The binder covers a largely hydrophobic surface formed by a helix and the loop at the end of the target sequence, along with a little nearby strand. The target is a glycerophosphodiester phosphodiesterase family protein from Gammaproteobacteria, possibly just one domain, and the binder is a nanobody.

Target: MNKILNALCLLATAGAWAAPQLIAHRGGTGDAPENTLPAIKLALENNAEAIWVTVQLSRDGVPVLYRSSDLSALTNSEGKVSSLTAAELAKVDAGWKWGDDSHPWRGKQATIPTLQSVLQQWPHTFFYI

Starting nanobody: QVQLQESGGGLVQAGGSLRLSCAASGRTFSIGTMGWFRQAPGKEREFVATVDRSGSTTVYADFVKGRFTLSRDNAKNMVYLQMNSLKPEDTAVYYCGATNIADIIESEAFYLYWGQGTQVTVSS

Here is the predicted structure of the unmutated complex.
């Protein structure tokens, strides 16, 4: 049984004032859709020292990155993350609603990634969940 | 990269104690949660105990609660598993694992780095 979702996720006012830690929340900067690979990549390019991501379980029990309770909040889909498989979620456009009227991330492959793919892509980056 | 090296295994009588150590070296800045897993002959690797990045939170498998204590020394990049009241059922190869996630992780699928294992044998 996967128990990673039982970990306590502290809000990132980490008190290491001897060496302040720059933590990117929601999987990245405000320049890309939250909790997507582009957002994480941009946050790291902007010198984030750690990345905070939000995890939910897909229908097939796979941890994926998505914060809101409904896919319609940010994506071109609707309903719960738990109603779709990870493979289906990988095709959901999490950049669909981002930005102003121009929607610059729509159709740009900013989809819902699995947690494992994110950790493997950045094995030297420190993550909070 | 990150290298993990276990030590402290050996042969002990039932009811006895052992202390396992796991030393992390290399790019240790990115090491998050660390844990211990074990594998008995003919069985799948199973979760034993894990400790988060800060060392403040530990989680134990039910079959070791009250007998095993996991601790972490980040200054030395060490994790220790104190194993008391050992039973023959505890006989296994014990593996140290590490993630790049700060929070508690019990699933071995998220552990990116592994040691080579240390044998623990508990005789009756």
């Amino acid at each position: 049984m996967n128990k990673i979702l039982n970990a306590l996720c502290l809000l990132a006012t980490a008190g290491a004032w001897a060496a302040p830690q720059l933590i990117a929340h929601r999987g990245g900067t405000g320049d890309a859709p939250e909790n997507t690979l582009p957002a994480i990549k941009l946050a790291l390019e902007n010198n984030a020292e750690a990345i905070w991501v939000t995890v939910q379980l897909s229908r097939d029990g796979v941890p994926v990155l998505y914060r809101s309770s409904d896919l319609s909040a940010l994506t071109n889909s609707e309903g719960k993350v738990s109603s779709l498989t990870a493979a289906e979620l990988a095709k959901v456009d999490a950049g669909w609603k981002w930005g102003d009227d121009s929607h610059p991330w729509r159709g740009k492959q900013a989809t819902i990634p699995t947690l494992q793919s994110v950790l493997q892509q950045w094995p030297h980056t420190f993550f909070y969940i | 990269q990150v290298q993990l090296q276990e030590s402290g295994g050996g042969l002990v009588q039932a009811g006895g104690s052992l202390r396992l150590s796991c030393a992390a070296s290399g790019r240790t800045f990115s090491i998050g949660t660390m844990g211990w897993f074990r594998q008995a002959p003919g069985k799948e690797r199973e979760f034993v105990a894990t400790v988060d990045r800060s060392g403040s939170t530990t989680v134990y498998a039910d079959f070791v609660k009250g007998r095993f204590t996991l601790s972490r020394d980040n200054a030395k990049n060490m994790v220790y598993l104190q194993m008391n009241s050992l039973k023959p059922e505890d006989t296994a190869v014990y593996y140290c694992g590490a993630t790049n996630i700060a929070d508690i992780i019990e699933s071995e699928a998220f552990y990116l780095y592994w040691g080579q294992g240390t044998q623990v044998t508990v005789s009756s």

All structures and outcomes here are model predictions, untested by experiment. Residues are numbered sequentially along each chain, not by an antibody scheme. Each mutant is made from, and compared with, the working design, meaning the best one so far.

## Position 113, tryptophan

Would Y113->W, in CDR3, make a stronger or a weaker candidate for binding?

Prediction: Neither; it seems equivalent. Binder Y113 hydrogen-bonds to the backbone of target P123, whereas tryptophan packs against that proline. One contact may offset the other. The working design stays.

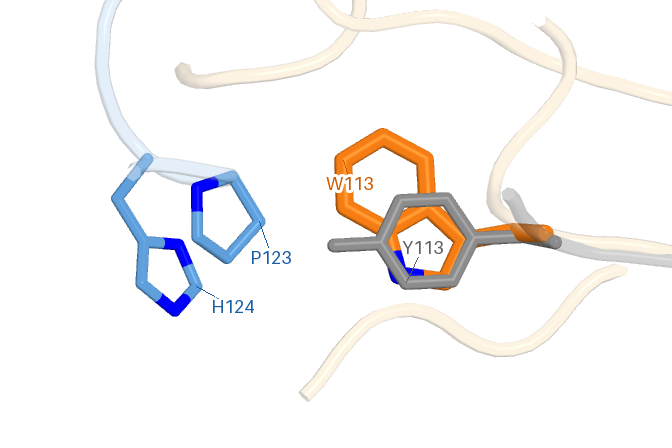
Y113->W beside target P123 and H124, with the old side chain gray, the new one orange and target residues blue. These views use one predicted model apiece and draw its polar contacts as dashes; only those that persist from model to model count as bonds in the text.

## Position 100, leucine

Is N100->L, in CDR3, worth making?

Prediction: Probably not; binding is expected to fall sharply. Binder N100 hydrogen-bonds to the backbone of target W122, P123 and T125, rests against P123, and pairs its own backbone with target F127. With leucine, no reliable bound arrangement emerges. Leucine is similar in size but has no polar group, so the side-chain hydrogen bonds are the likely loss. The swap is dropped.

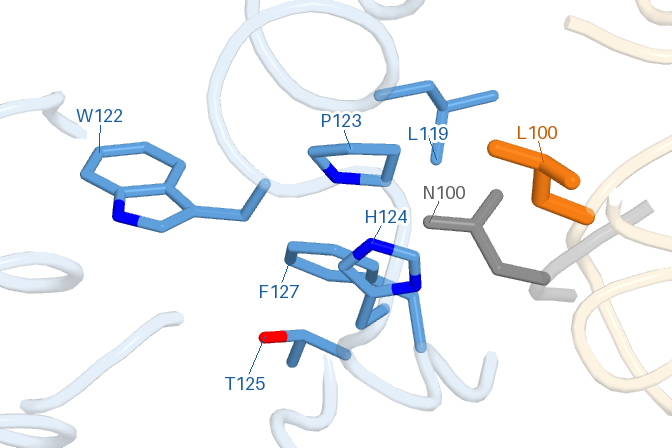
N100->L with target L119, W122, P123, H124, T125 and F127.

## Position 106, aspartate

Does E106->D, in CDR3, raise, lower or preserve binding?

Prediction: It preserves it. The swap shortens the side chain and keeps its charge, and neither residue holds a lasting contact with the target. Binder Y113 loses its hydrogen bond to the target P123 backbone, at no apparent cost. The working design is unchanged.

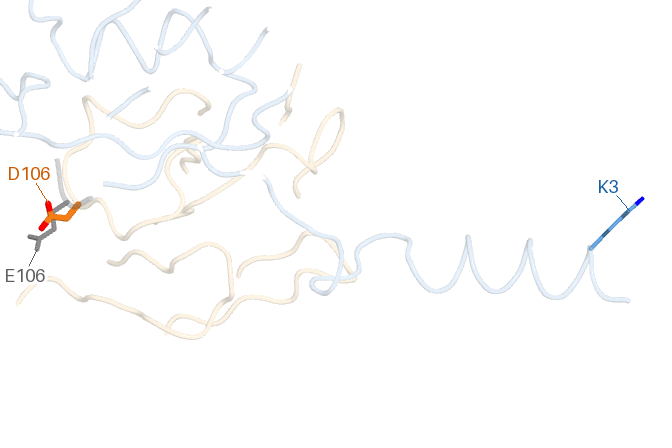
E106->D with target K3.

## Position 106, alanine

For E106->A, in which direction does binding change, if any?

Prediction: No directional change. Alanine, like glutamate, stays clear of steady contact with the target, so the charge here appears dispensable. The hydrogen bond from binder framework residue Q1 to target H124 also disappears without evident harm. E106 stays.

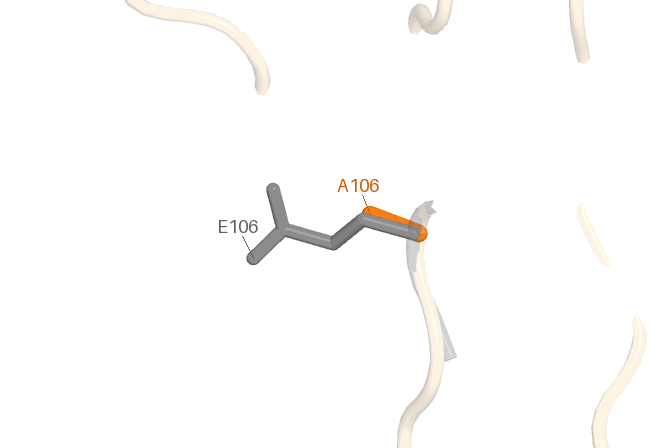
E106->A, with the old binder laid onto the new pose and no target residue near enough to draw.

## Position 100, tyrosine

Does N100->Y sacrifice binding strength?

Prediction: Yes, a great deal of it. Asparagine's bonds to the target's W122, P123 and T125 backbone give way to a complex that cannot be placed with confidence. Tyrosine can hydrogen-bond, but its hydroxyl sits beyond a bulky ring and probably cannot stand in for the compact amide. N100 stays.

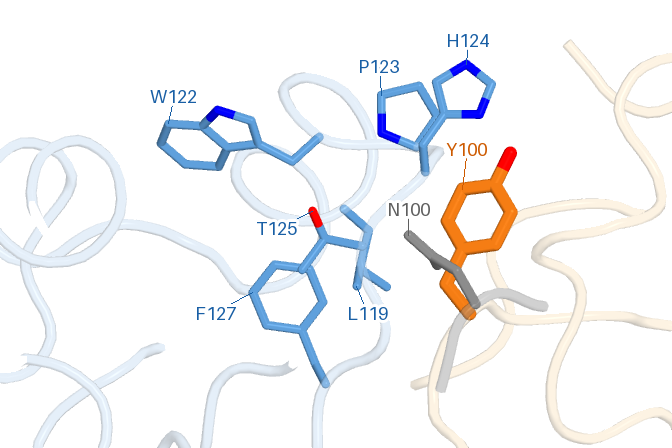
N100->Y with target L119, W122, P123, H124, T125 and F127.

## Position 110, tryptophan

Would F110->W, in CDR3, make a stronger or a weaker candidate?

Prediction: Weaker, it seems. Both rings lie against target P63, L115, Q116 and L119, so the extra bulk finds no new partner. Hydrogen bonds vanish between binder Q1 and target H124, and between the binder A109 backbone and target Q116. The larger ring may fit this patch less well and nudge its neighbours. It is not kept.

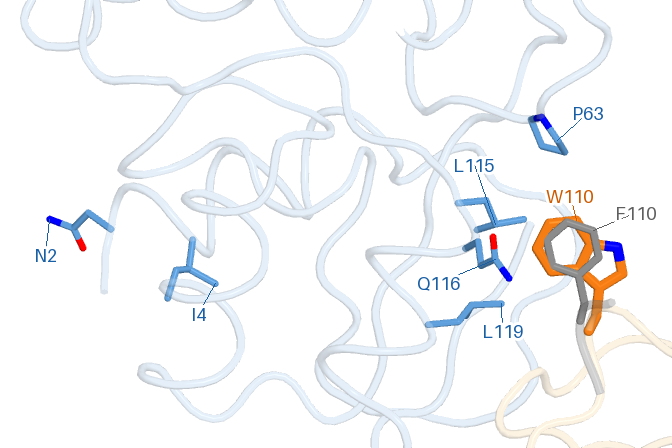
F110->W with target P63, L115, Q116 and L119, plus N2 and I4.

## Position 100, aspartate

Is N100->D worth making?

Prediction: Probably not; a large loss of binding is expected. Again the model finds no dependable way to seat the binder. Aspartate has nearly asparagine's shape, but it is charged and cannot donate hydrogen bonds to the target's backbone carbonyls. Together with leucine and tyrosine, this suggests that the site needs a small, neutral donor. N100 remains.

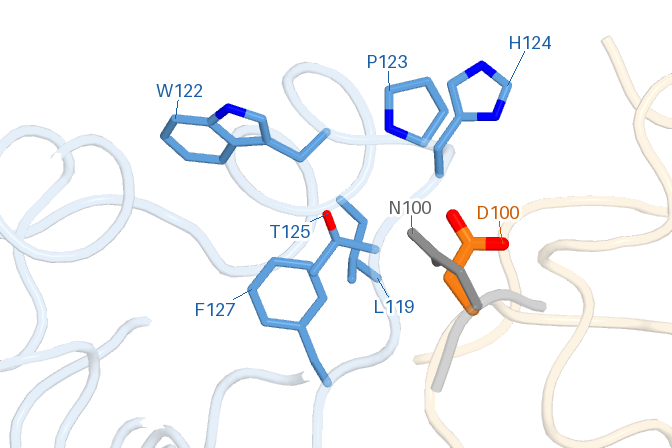
N100->D with target L119, W122, P123, H124, T125 and F127.

## Position 101, valine

Does I101->V, in CDR3, raise, lower or preserve binding?

Prediction: It raises it. Valine is one carbon smaller, yet keeps isoleucine's packing against target L119 and I129. Next door, binder N100 now touches L119 and hydrogen-bonds to its backbone. The smaller side chain may let the loop settle closer. This mutant becomes the working design.

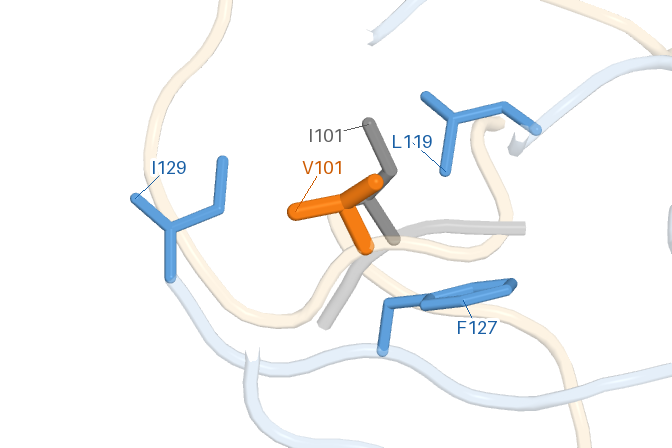
I101->V with target L119, F127 and I129.

## Position 30, tyrosine

For S30->Y, in CDR1, which way does binding move, if at all?

Prediction: Downward; binding deteriorates. Serine sits against target H124, and tyrosine reaches both H124 and T125. The contacts do not explain the decline, though they show that touching more of the target need not help. The working design keeps S30.

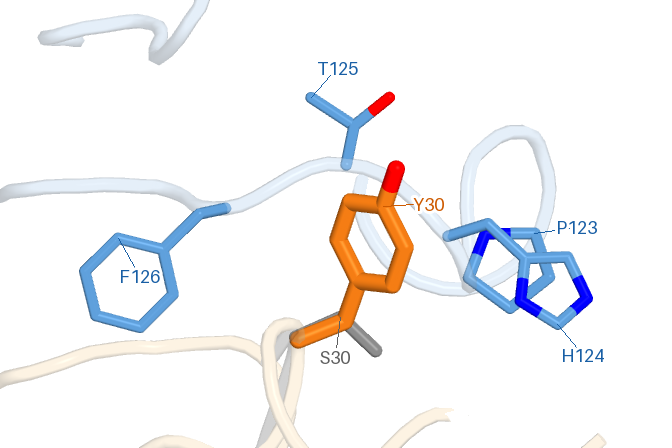
S30->Y, with the old binder laid onto the new pose, beside target P123, H124, T125 and F126.

## Position 32, glutamine

Does G32->Q, in CDR1, sacrifice binding strength?

Prediction: Yes, severely. Glycine only grazes target F126, while glutamine presses against it, and the binder shifts position. Binder R53, in CDR2, and A102 both lose F126, and N100 no longer packs against target P123. New contacts, from binder D103 to target Y128 and from binder F110 to target V55 and I129, do not compensate. Glycine probably leaves room that F126 needs, and it stays.

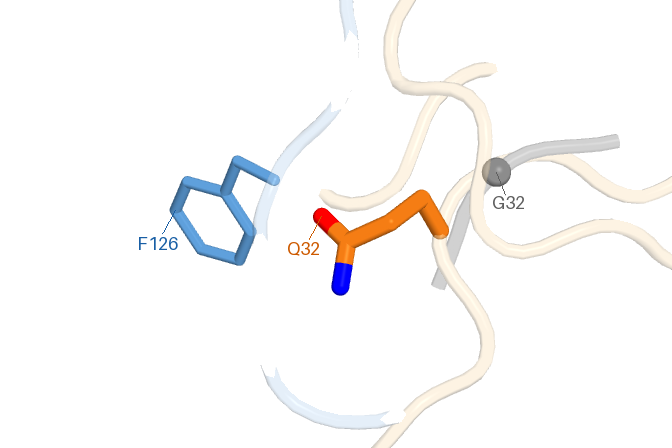
G32->Q with target F126.

## Position 110, serine

Would F110->S make a stronger or a weaker candidate?

Prediction: Weaker, it seems. Phenylalanine covers target P63, L115, Q116 and L119, but small, polar serine merely brushes P63, L115 and L119. Binder N100 loses its bond to the L119 backbone, while binder R27 gains a hydrogen bond to target H124. Since tryptophan also fares worse, this patch appears to suit a hydrophobic group of about phenylalanine's size. F110 remains.

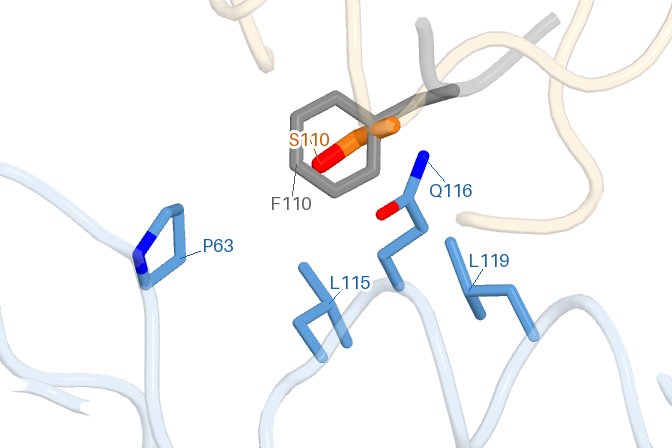
F110->S with target P63, L115, Q116 and L119.

## Position 109, valine

Is A109->V, in CDR3, worth making?

Prediction: Not for binding; no change is expected. Binder position 109 hydrogen-bonds to target Q116 through its backbone, which valine does just as alanine does. The added methyl groups find no partner, and the swap is not adopted.

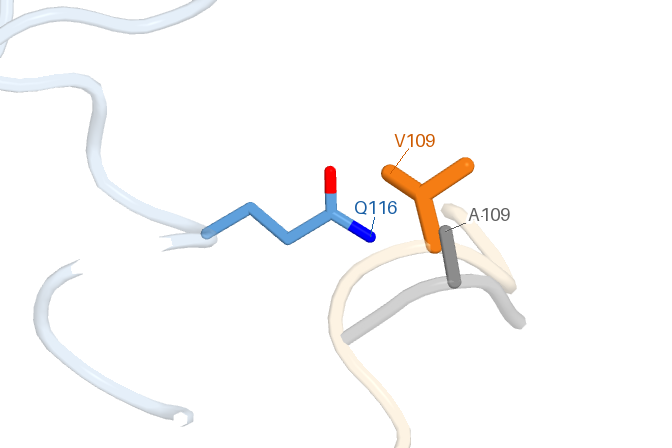
A109->V with target Q116.

## Position 109, glycine

Does A109->G raise, lower or preserve binding?

Prediction: It preserves it. The backbone bond to target Q116 survives with no side chain at all, suggesting that alanine's methyl contributes little in this working design. A109 is retained.

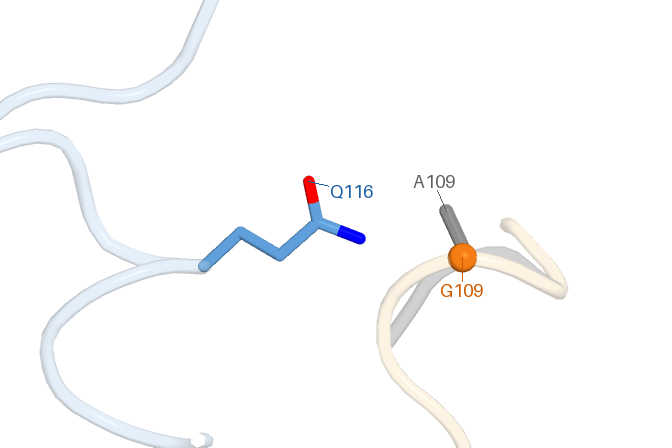
A109->G with target Q116.

## Position 102, leucine

For A102->L, in CDR3, which way does binding move, if at all?

Prediction: Upward; binding improves. Leucine keeps alanine's backbone pairing with target F127 and its packing against F126 and Y128, and also reaches target P20. A larger nonpolar side chain plausibly fills the space beside these aromatic rings better.

Other contacts rearrange. Binder D103 now packs against target Y128, binder A109 trades its bond to target Q116 for contact with P63, and binder F110 leaves Q116 and gains I129. Binder N100 loses its bond to the target L119 backbone. The working design now carries I101->V + A102->L.

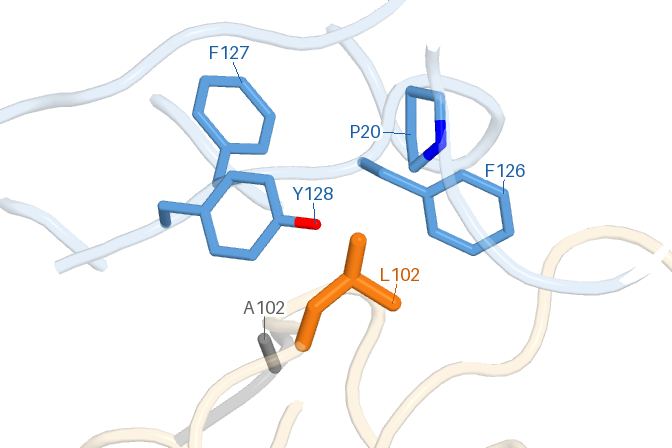
A102->L with target P20, F126, F127 and Y128.

## Position 109, leucine

Does A109->L sacrifice binding strength?

Prediction: No, strength improves. Alanine now lies against target P63, and leucine keeps that partner, probably covering more of its nonpolar ring. Valine and glycine were tested before this position touched P63, which may be why side-chain size made no difference then. The swap is carried forward.

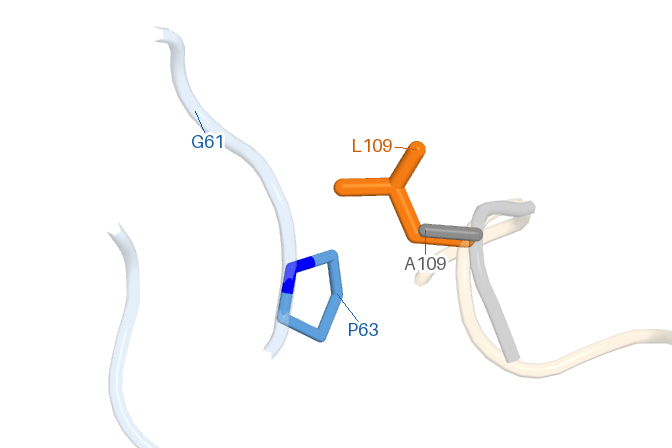
A109->L with target G61 and P63.

## What the target wants

The best design overall carries I101->V + A102->L + A109->L. It is predicted to bind far better than the starting nanobody, with a confidently modelled interface.

Final nanobody: QVQLQESGGGLVQAGGSLRLSCAASGRTFSIGTMGWFRQAPGKEREFVATVDRSGSTTVYADFVKGRFTLSRDNAKNMVYLQMNSLKPEDTAVYYCGATNVLDIIESELFYLYWGQGTQVTVSS

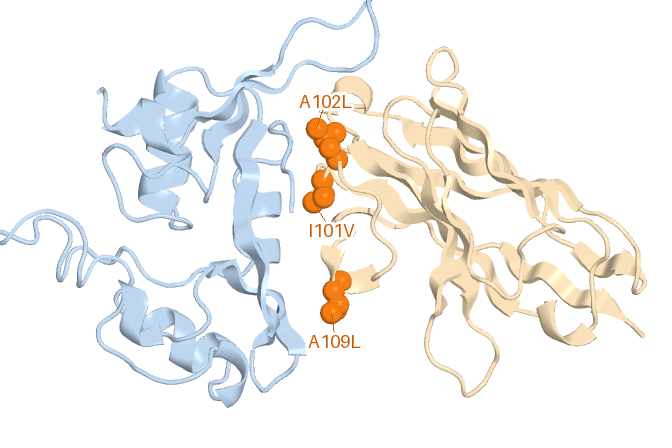
The whole final complex, with the target pale blue, the binder pale orange and the changed side chains as orange spheres.

The predictions favor an interface carried by CDR3, running along the target's terminal loop. Binder N100 supplies a compact amide for the backbone of target W122 and T125, while binder positions 100 and 102 pair backbone to backbone with F127. Binder D103 extends the grip to Y128 and I129.

Around these hydrogen bonds, the predictions favor well-sized hydrophobic side chains: valine at 101 against target L119 and I129, leucine at 102 against F126 and Y128, leucine at 109 against P63, and phenylalanine at 110 against V55, P63 and L115. Binder L112 adds packing against target L119 and Q120. Outside CDR3, binder R27 and S30 hydrogen-bond to target H124, and binder R53 rests against F126.

The swaps tried at binder positions 106 and 113 appear neutral. The predictions argue most strongly against replacing N100 or crowding target F126 from position 32, and also against a bulky ring at 30 and a much smaller or larger side chain at 110.